# Reviewing nanobody substitutions against a TIGR02301 family protein

An asparagine on one target helix marked the site, packing against CDR2 of the starting nanobody while hydrogen-bonding with CDR3. The target was a TIGR02301 family protein from Hyphomonadaceae, and the binder was a 119-residue VHH.

Target sequence: MIRTSANTLRYAAVAIAFSISAVGAANGQEFRTTRQYQSTLTDLSRVLGQIHAMRVVCNGTDDQTWRDYMLNMLDVEAPSSGYLRSRLIDSFNRAYLDTQRDVSGCDASTTERETELFARGRTLSENLSLMAAGETP

Starting binder: EVQLLESGGGEVQPGGSLRLSCAASGFTFSDYAMSWYRQAPGKQREWVSVIFTSGSADYAESVKGRFTISRDNAKNTLYLQMSSLRAEDTAVYYCAKQPGLFSGGEEYWGQGTLVTVKP

Predicted starting complex, target first:
């Protein structure tokens, strides 16, 4: 069971945006099968893996905030076994392992990189929301 | 309890081949990415290769083209086929269960198997 923390509050803002975009589409779910939507999910999974690695480096292995977000997203966007689910899982895991090997410690450059990744993640989630609503990002 | 038991190490001439095995138990093997690491005397442990649950694999630049990672999920076994071995490949090789999306926390390691490439 994950305890609530200040990191959870920042996570919740990003998580709320993703959850709303994934569930709120009224025009059916055809958008989920488009190459663009699935590619955007894959990019977001990569960003989440990168963020998770950096959070673990800075806060220790008890920080599971972004892994938990990814698990929730996976259950919403790719609940059934198949190509998409495997692709998203691999994207997260590859990004996590690559970043973990790349980042040697927690300093100002790590914090700046994390901020850039949050901004990228927000952009990707906004694009998913637009596609779910039938709009072009 | 997670257990990882490496085998297949030994002495080999430069240019030779070895196949390492890692028997895994205590977890659902097919759900996890698995890695090989190695540690030469007096050096830090370094990543060698990873195989993901989809079967896709990545390699450290120093071993690309010479090493092949594979897995047999029915036998809960990870493999590393090593060929064109060089003196710098001499190390203790470790099998590792990777942390990731379905396993929060730290990596788990075996006790290692020694590979010696004679000059």
């Amino acid at each position: 069971m994950i305890r609530t923390s200040a990191n959870t509050l920042r996570y919740a803002a990003v998580a709320i945006a993703f959850s709303i975009s994934a569930v709120g589409a009224a025009n059916g779910q055809e958008f989920r099968t488009t190459r663009q939507y699935q590619s955007t999910l894959t990019d977001l999974s990569r960003v989440l893996g990168q963020i998770h690695a950096m959070r673990v480096v800075c806060n220790g292995t008890d920080d599971q905030t972004w892994r938990d977000y990814m698990l929730n997203m996976l259950d919403v966007e790719a609940p059934s076994s198949g190509y998409l689910r495997s692709r998203l899982i691999d994207s997260f895991n590859r990004a996590y392992l690559d970043t973990q090997r790349d980042v040697s410690g927690c300093d100002a450059s790590t914090t700046e990189r994390e901020t850039e990744l949050f901004a990228r993640g927000r952009t990707l989630s906004e694009n998913l929301s637009l596609m779910a609503a039938g709009e072009t990002p | 309890e997670v257990q990882l038991l490496e085998s297949g190490g030994g002495e080999v001439q430069p240019g030779g081949s070895l196949r390492l095995s890692c028997a895994a138990s205590g977890f659902t093997f097919s759900d996890y990415a698995m890695s090989w690491y190695r540690q030469a005397p007096g050096k830090q442990r370094e990543w060698v290769s990873v195989i993901f649950t989809s079967g896709s694999a990545d390699y450290a630049e120093s071993v690309k083209g010479r090493f092949t990672i594979s897995r047999d999920n029915a036998k809960n076994t990870l493999y590393l086929q090593m060929s064109s071995l060089r003196a710098e490949d001499t190390a203790v090789y470790y099998c590792a269960k990777q942390p990731g999306l379905f396993s929060g926390g730290e990596e788990y390691w075996g006790q290692g198997t020694l590979v010696t490439v004679k000059p």

All structures and effects described here were computed by a predictive model, not measured. Numbering runs sequentially along each chain rather than by an antibody scheme. Each variant carried binder substitutions made on the incumbent, the best design at that point.

## F52→T

With F52→T, predicted binding deteriorated relative to the incumbent. In CDR2, F52 had rested against target N93, R94 and L97, whereas the threonine variant could not be placed reliably. A short side chain probably could not cover the same stretch of helix.

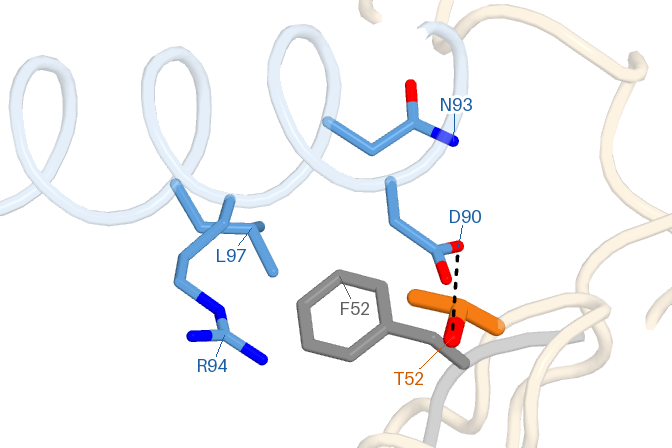
F52→T beside target D90, N93, R94 and L97, with the old side chain gray, the new one orange and target residues blue. Dashes in these pictures mark polar contacts in a single prediction; the text goes by what most predictions agree on, which may be fewer bonds.

## D58→E and L101→D

For D58→E with L101→D, predicted affinity was far lower than the incumbent's. CDR2's D58 had formed a salt bridge with target R94, close to the like-charged D98. CDR3's L101 had made backbone hydrogen bonds to target R67 and N93 and nestled against M70, L71, I89 and F92. No dependable pose emerged. Putting a carboxylate in that hydrophobic patch was a plausible cause, although neither substitution was tested alone.

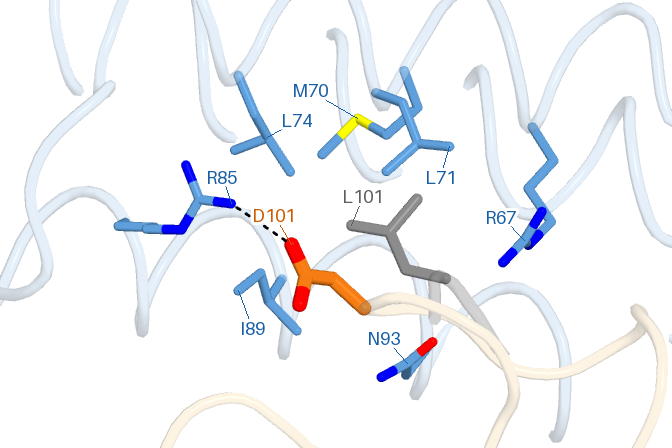
L101→D with target R67, M70, L71, L74, R85, I89 and N93.

## F102→A

The F102→A variant's modelled binding fell far short of the incumbent's. This CDR3 phenylalanine had lain against target L71 and I89, and without it the binder's placement was uncertain. Alanine's methyl group presumably buried too little of that nonpolar surface.

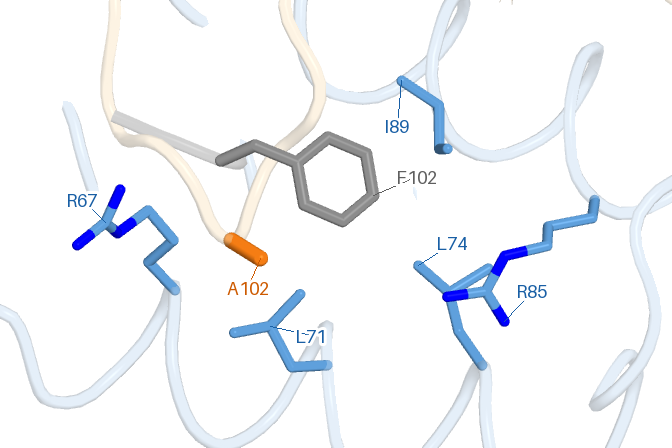
F102→A with target R67, L71, L74, R85 and I89.

## S56→T

Taken alone, S56→T was predicted to bind less tightly than the incumbent. The CDR2 serine had hydrogen-bonded to target R94, which threonine only grazed. The hydroxyl remained, but the added methyl may have turned it away from its partner.

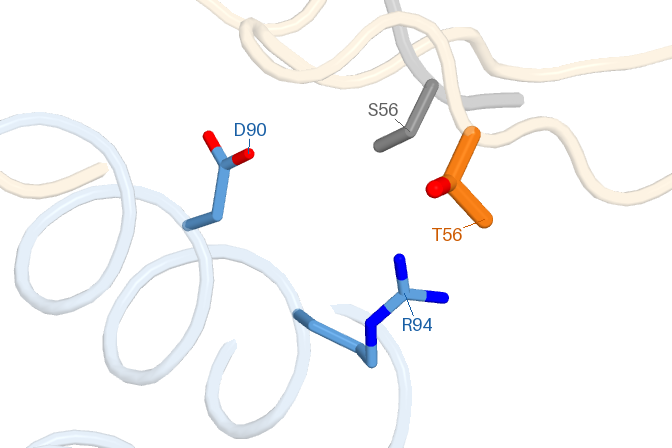
S56→T with target D90 and R94.

## P99→W

The takeaway for P99→W was that computed binding deteriorated. In CDR3, P99 had leaned on target Y96, and the tryptophan variant gave no trustworthy pose. Proline restricts the backbone, so its loss may have loosened the loop, or the indole may have been too large.

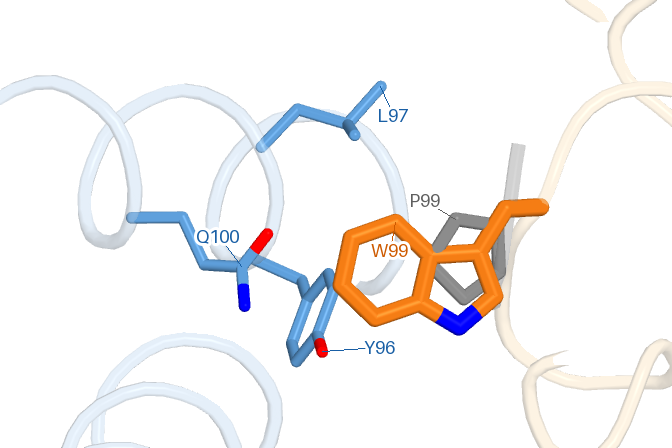
P99→W with target Y96, L97 and Q100.

## P99→F

When P99→F was introduced, predicted binding also weakened. The complex was too uncertain to show what replaced proline's contact with target Y96. Losses with both aromatics suggested that compactness or rigidity mattered more here than added surface.

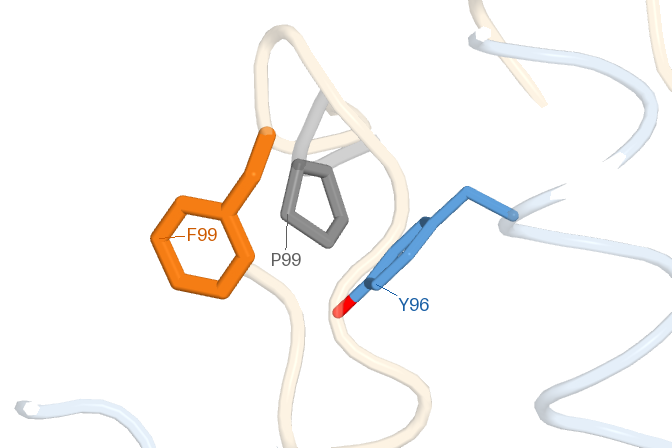
P99→F near target Y96, with the variant laid onto the earlier design's pose.

## G104→R and E106→D

With G104→R and E106→D, predicted binding improved on the incumbent, and both CDR3 substitutions were carried forward. Glycine had only brushed target Q64 and R67, whereas arginine packed against both, despite sharing R67's positive charge. Binder E106 had lacked a steady contact, and D106 just reached target T61. Arginine's extra packing may have outweighed the repulsion, but the gain could be assigned only to the pair.

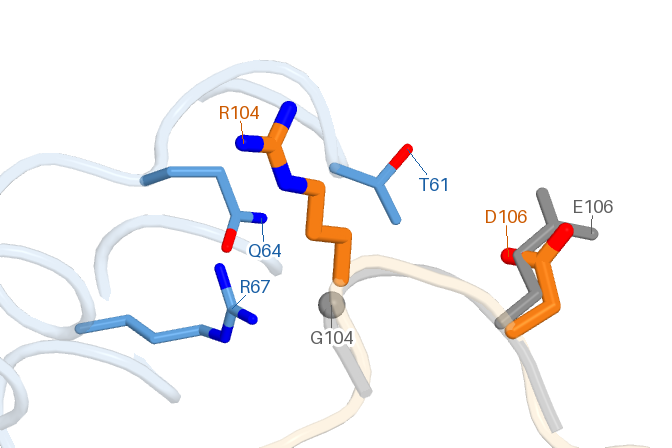
G104→R and E106→D with target T61, Q64 and R67.

## S103→G

For S103→G, modelled affinity was far lower than the new incumbent's. The CDR3 serine had scarcely touched target R67, and the variant had no reliable placement. The contacts did not explain so large a loss, though glycine may have made the loop too flexible.

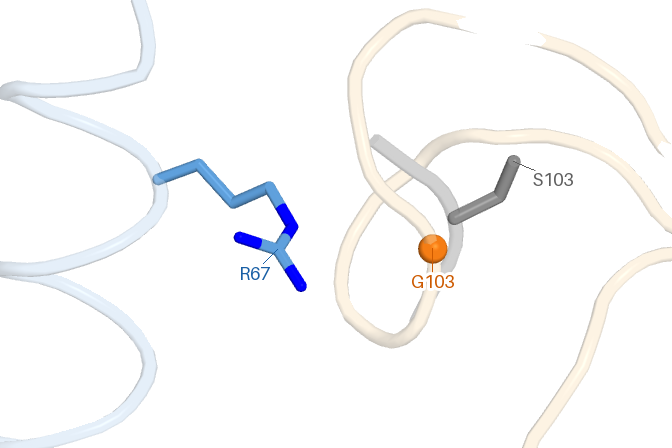
S103→G with target R67.

## L101→F and D106→S

The variant combining L101→F and D106→S greatly underperformed the incumbent in predicted binding. Leucine had fitted against target M70, L71, I89 and F92, while the aspartate had only skimmed target T61. The new contacts could not be established. A rigid ring may have suited the patch less well than branched leucine, but a contribution from D106→S could not be excluded.

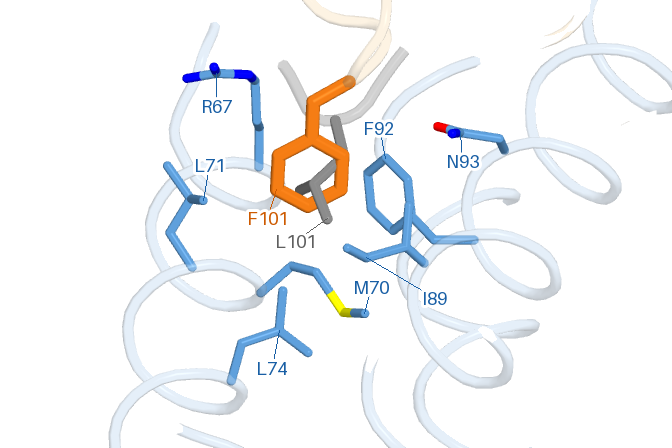
L101→F with target R67, M70, L71, L74, I89, F92 and N93.

## S56→Y and Q98→I

Taken together, S56→Y and Q98→I were expected to make binding far weaker than the incumbent's. Serine had supplied a hydrogen bond to target R94, and CDR3's glutamine had packed against target L97. No convincing arrangement was found for the variant. Crowding by tyrosine would be consistent with the threonine result, although the branched isoleucine could also have disturbed CDR3.

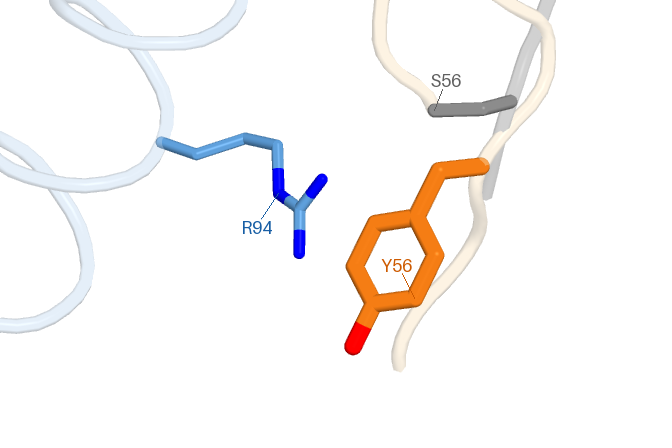
S56→Y with target R94.

## F52→Y

The verdict on F52→Y was a large improvement in predicted binding, making it the incumbent. Tyrosine kept the packing against target N93 and R94 but no longer packed on L97, so the contacts did not account for the gain. Alongside F52→T, the result suggested that an aromatic ring was useful here, with a hydroxyl perhaps suiting the polar surroundings.

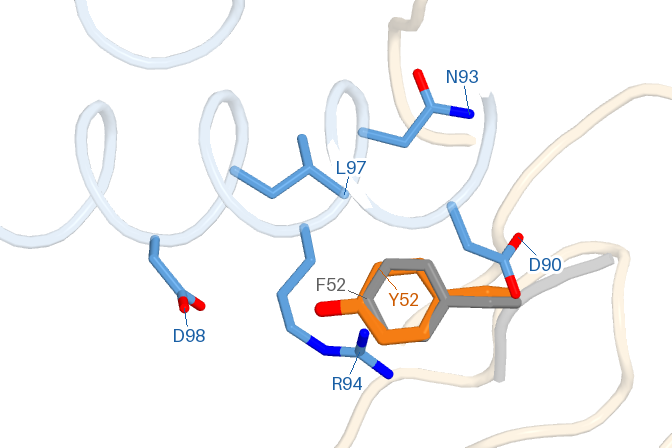
F52→Y with target D90, N93, R94, L97 and D98.

## F102→A on the Y52 background

When F102→A was introduced into this incumbent, computed binding again weakened greatly. Phenylalanine had covered target L71, L74 and I89. Alanine instead met target Y96 and made backbone hydrogen bonds to target H52 and N93, while binder P99 lost its packing on target L97. The changed partners suggested that the binder had shifted once its hydrophobic anchor was gone.

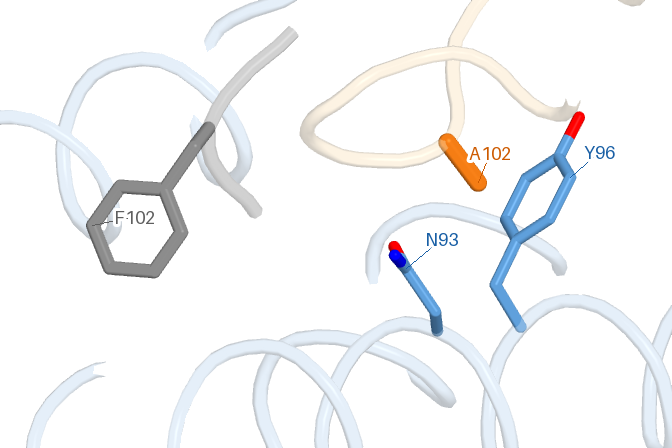
F102→A near target N93 and Y96, with the old binder laid onto the new pose.

## T53→Y

With T53→Y, predicted binding improved relative to the incumbent, and the substitution was kept. The CDR2 threonine had made only glancing contact with target D90. Tyrosine packed against target S86 and I89, and both it and binder S54 gained backbone hydrogen bonds to D90. The ring probably extended the covered surface and helped seat CDR2 on the helix.

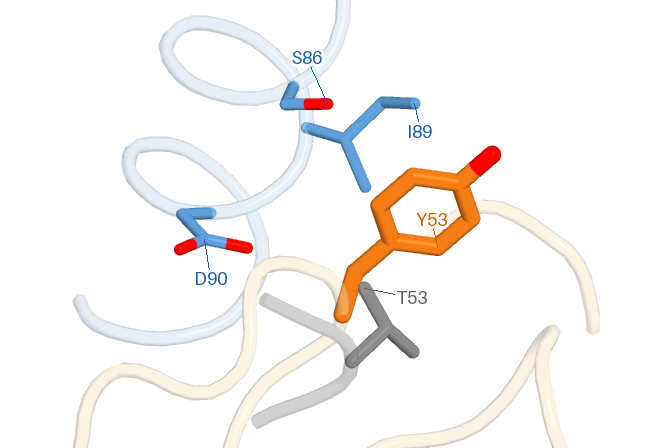
T53→Y with target S86, I89 and D90.

## V50→Y and S54→R

For V50→Y with S54→R, computed affinity was far below the incumbent's. In CDR2, V50 had lightly touched target L97, and S54 had held target D90 through both backbone and side-chain hydrogen bonds. The variant could not be positioned with confidence. Although arginine complements aspartate in charge, either enlarged side chain might have crowded the interface.

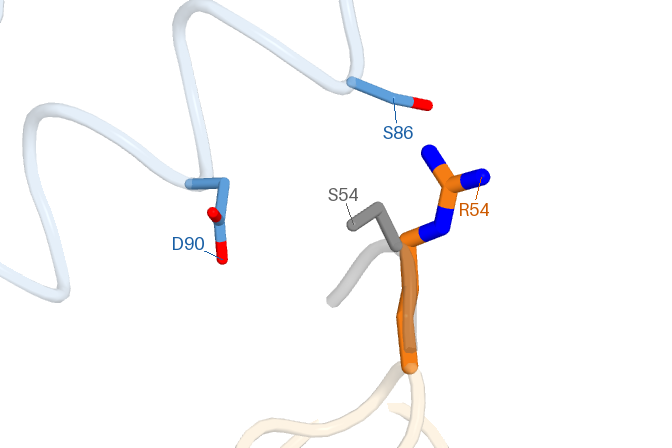
S54→R with target S86 and D90.

## S54→G and R104→K

The variant with S54→G and R104→K roughly matched the incumbent in modelled binding and was not adopted. Glycine retained the backbone hydrogen bond to target D90 but lost serine's side-chain bond. Arginine had rested on target Q64, near the like-charged R67, whereas lysine packed on target T61 and made a backbone hydrogen bond to Y96. The substitutions may each have been neutral, or may have offset one another.

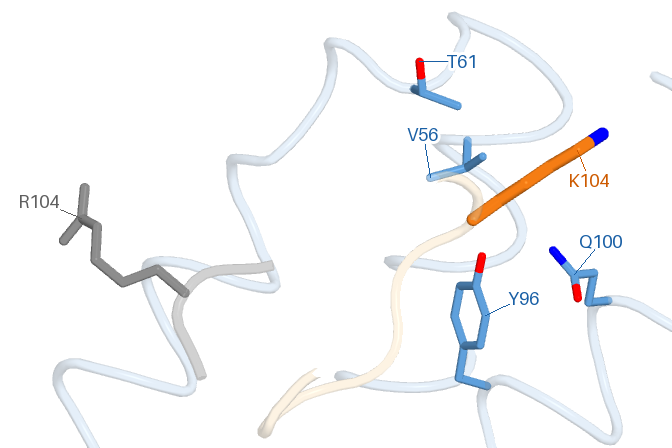
R104→K near target V56, T61, Y96 and Q100, with the old binder laid onto the new pose.

## G100→E

Taken alone, G100→E was predicted to bind about as tightly as the incumbent, which stayed in place. The CDR3 glycine had been in faint contact with target R67, F92, N93 and Y96. Glutamate formed a salt bridge with target R85, packed on I89 and made a backbone hydrogen bond to N93. The cost of desolvating the charge or rearranging the interface may have cancelled those gains.

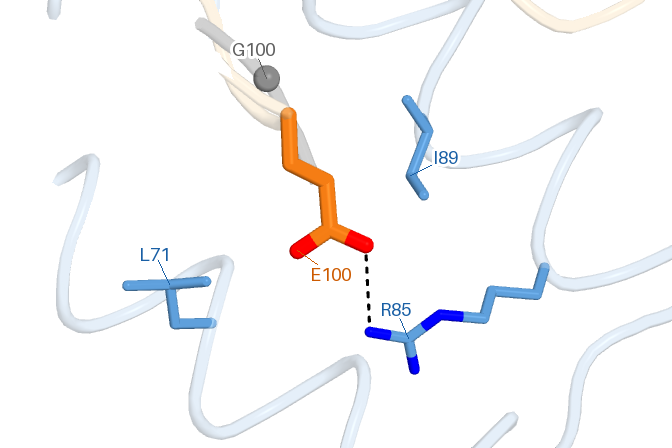
G100→E near target L71, R85 and I89, with the old binder laid onto the new pose.

## The design with F52→Y, T53→Y, G104→R and E106→D

The best design overall carried these four substitutions and was predicted to bind far better than the start, with a confidently modelled interface.

Final binder: EVQLLESGGGEVQPGGSLRLSCAASGFTFSDYAMSWYRQAPGKQREWVSVIYYSGSADYAESVKGRFTISRDNAKNTLYLQMSSLRAEDTAVYYCAKQPGLFSRGDEYWGQGTLVTVKP

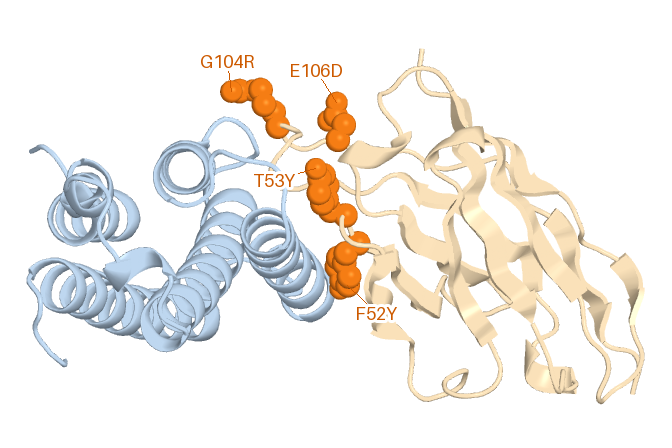
The whole final complex, with the target pale blue, the binder pale orange and side chains that differ from the start as orange spheres.

In CDR3, the predictions favored leucine at 101 and phenylalanine at 102 over the hydrophobic patch of target M70, L71, I89 and F92, with backbone hydrogen bonds from L101 to target R67 and N93. They also favored proline at 99 against target Y96 and L97, serine at 103, and binder R104 and D106 as a pair.

In CDR2, they favored tyrosines at 52 and 53 along the helix from target S86 to R94, and small residues at 54 and 56 able to hydrogen-bond with target D90 and R94. Binder D58 kept its salt bridge to target R94, while binder Q98 and framework W47 packed on target L97 and R101 respectively, but none of the three was tested alone.

The predictions argued against shrinking binder positions 52 or 102, placing aromatics at 99, branching at 56, or using glycine at 103. On the weaker evidence of paired substitutions, they also discouraged a negative charge or a ring at 101 and added bulk at 50, 54 or 56.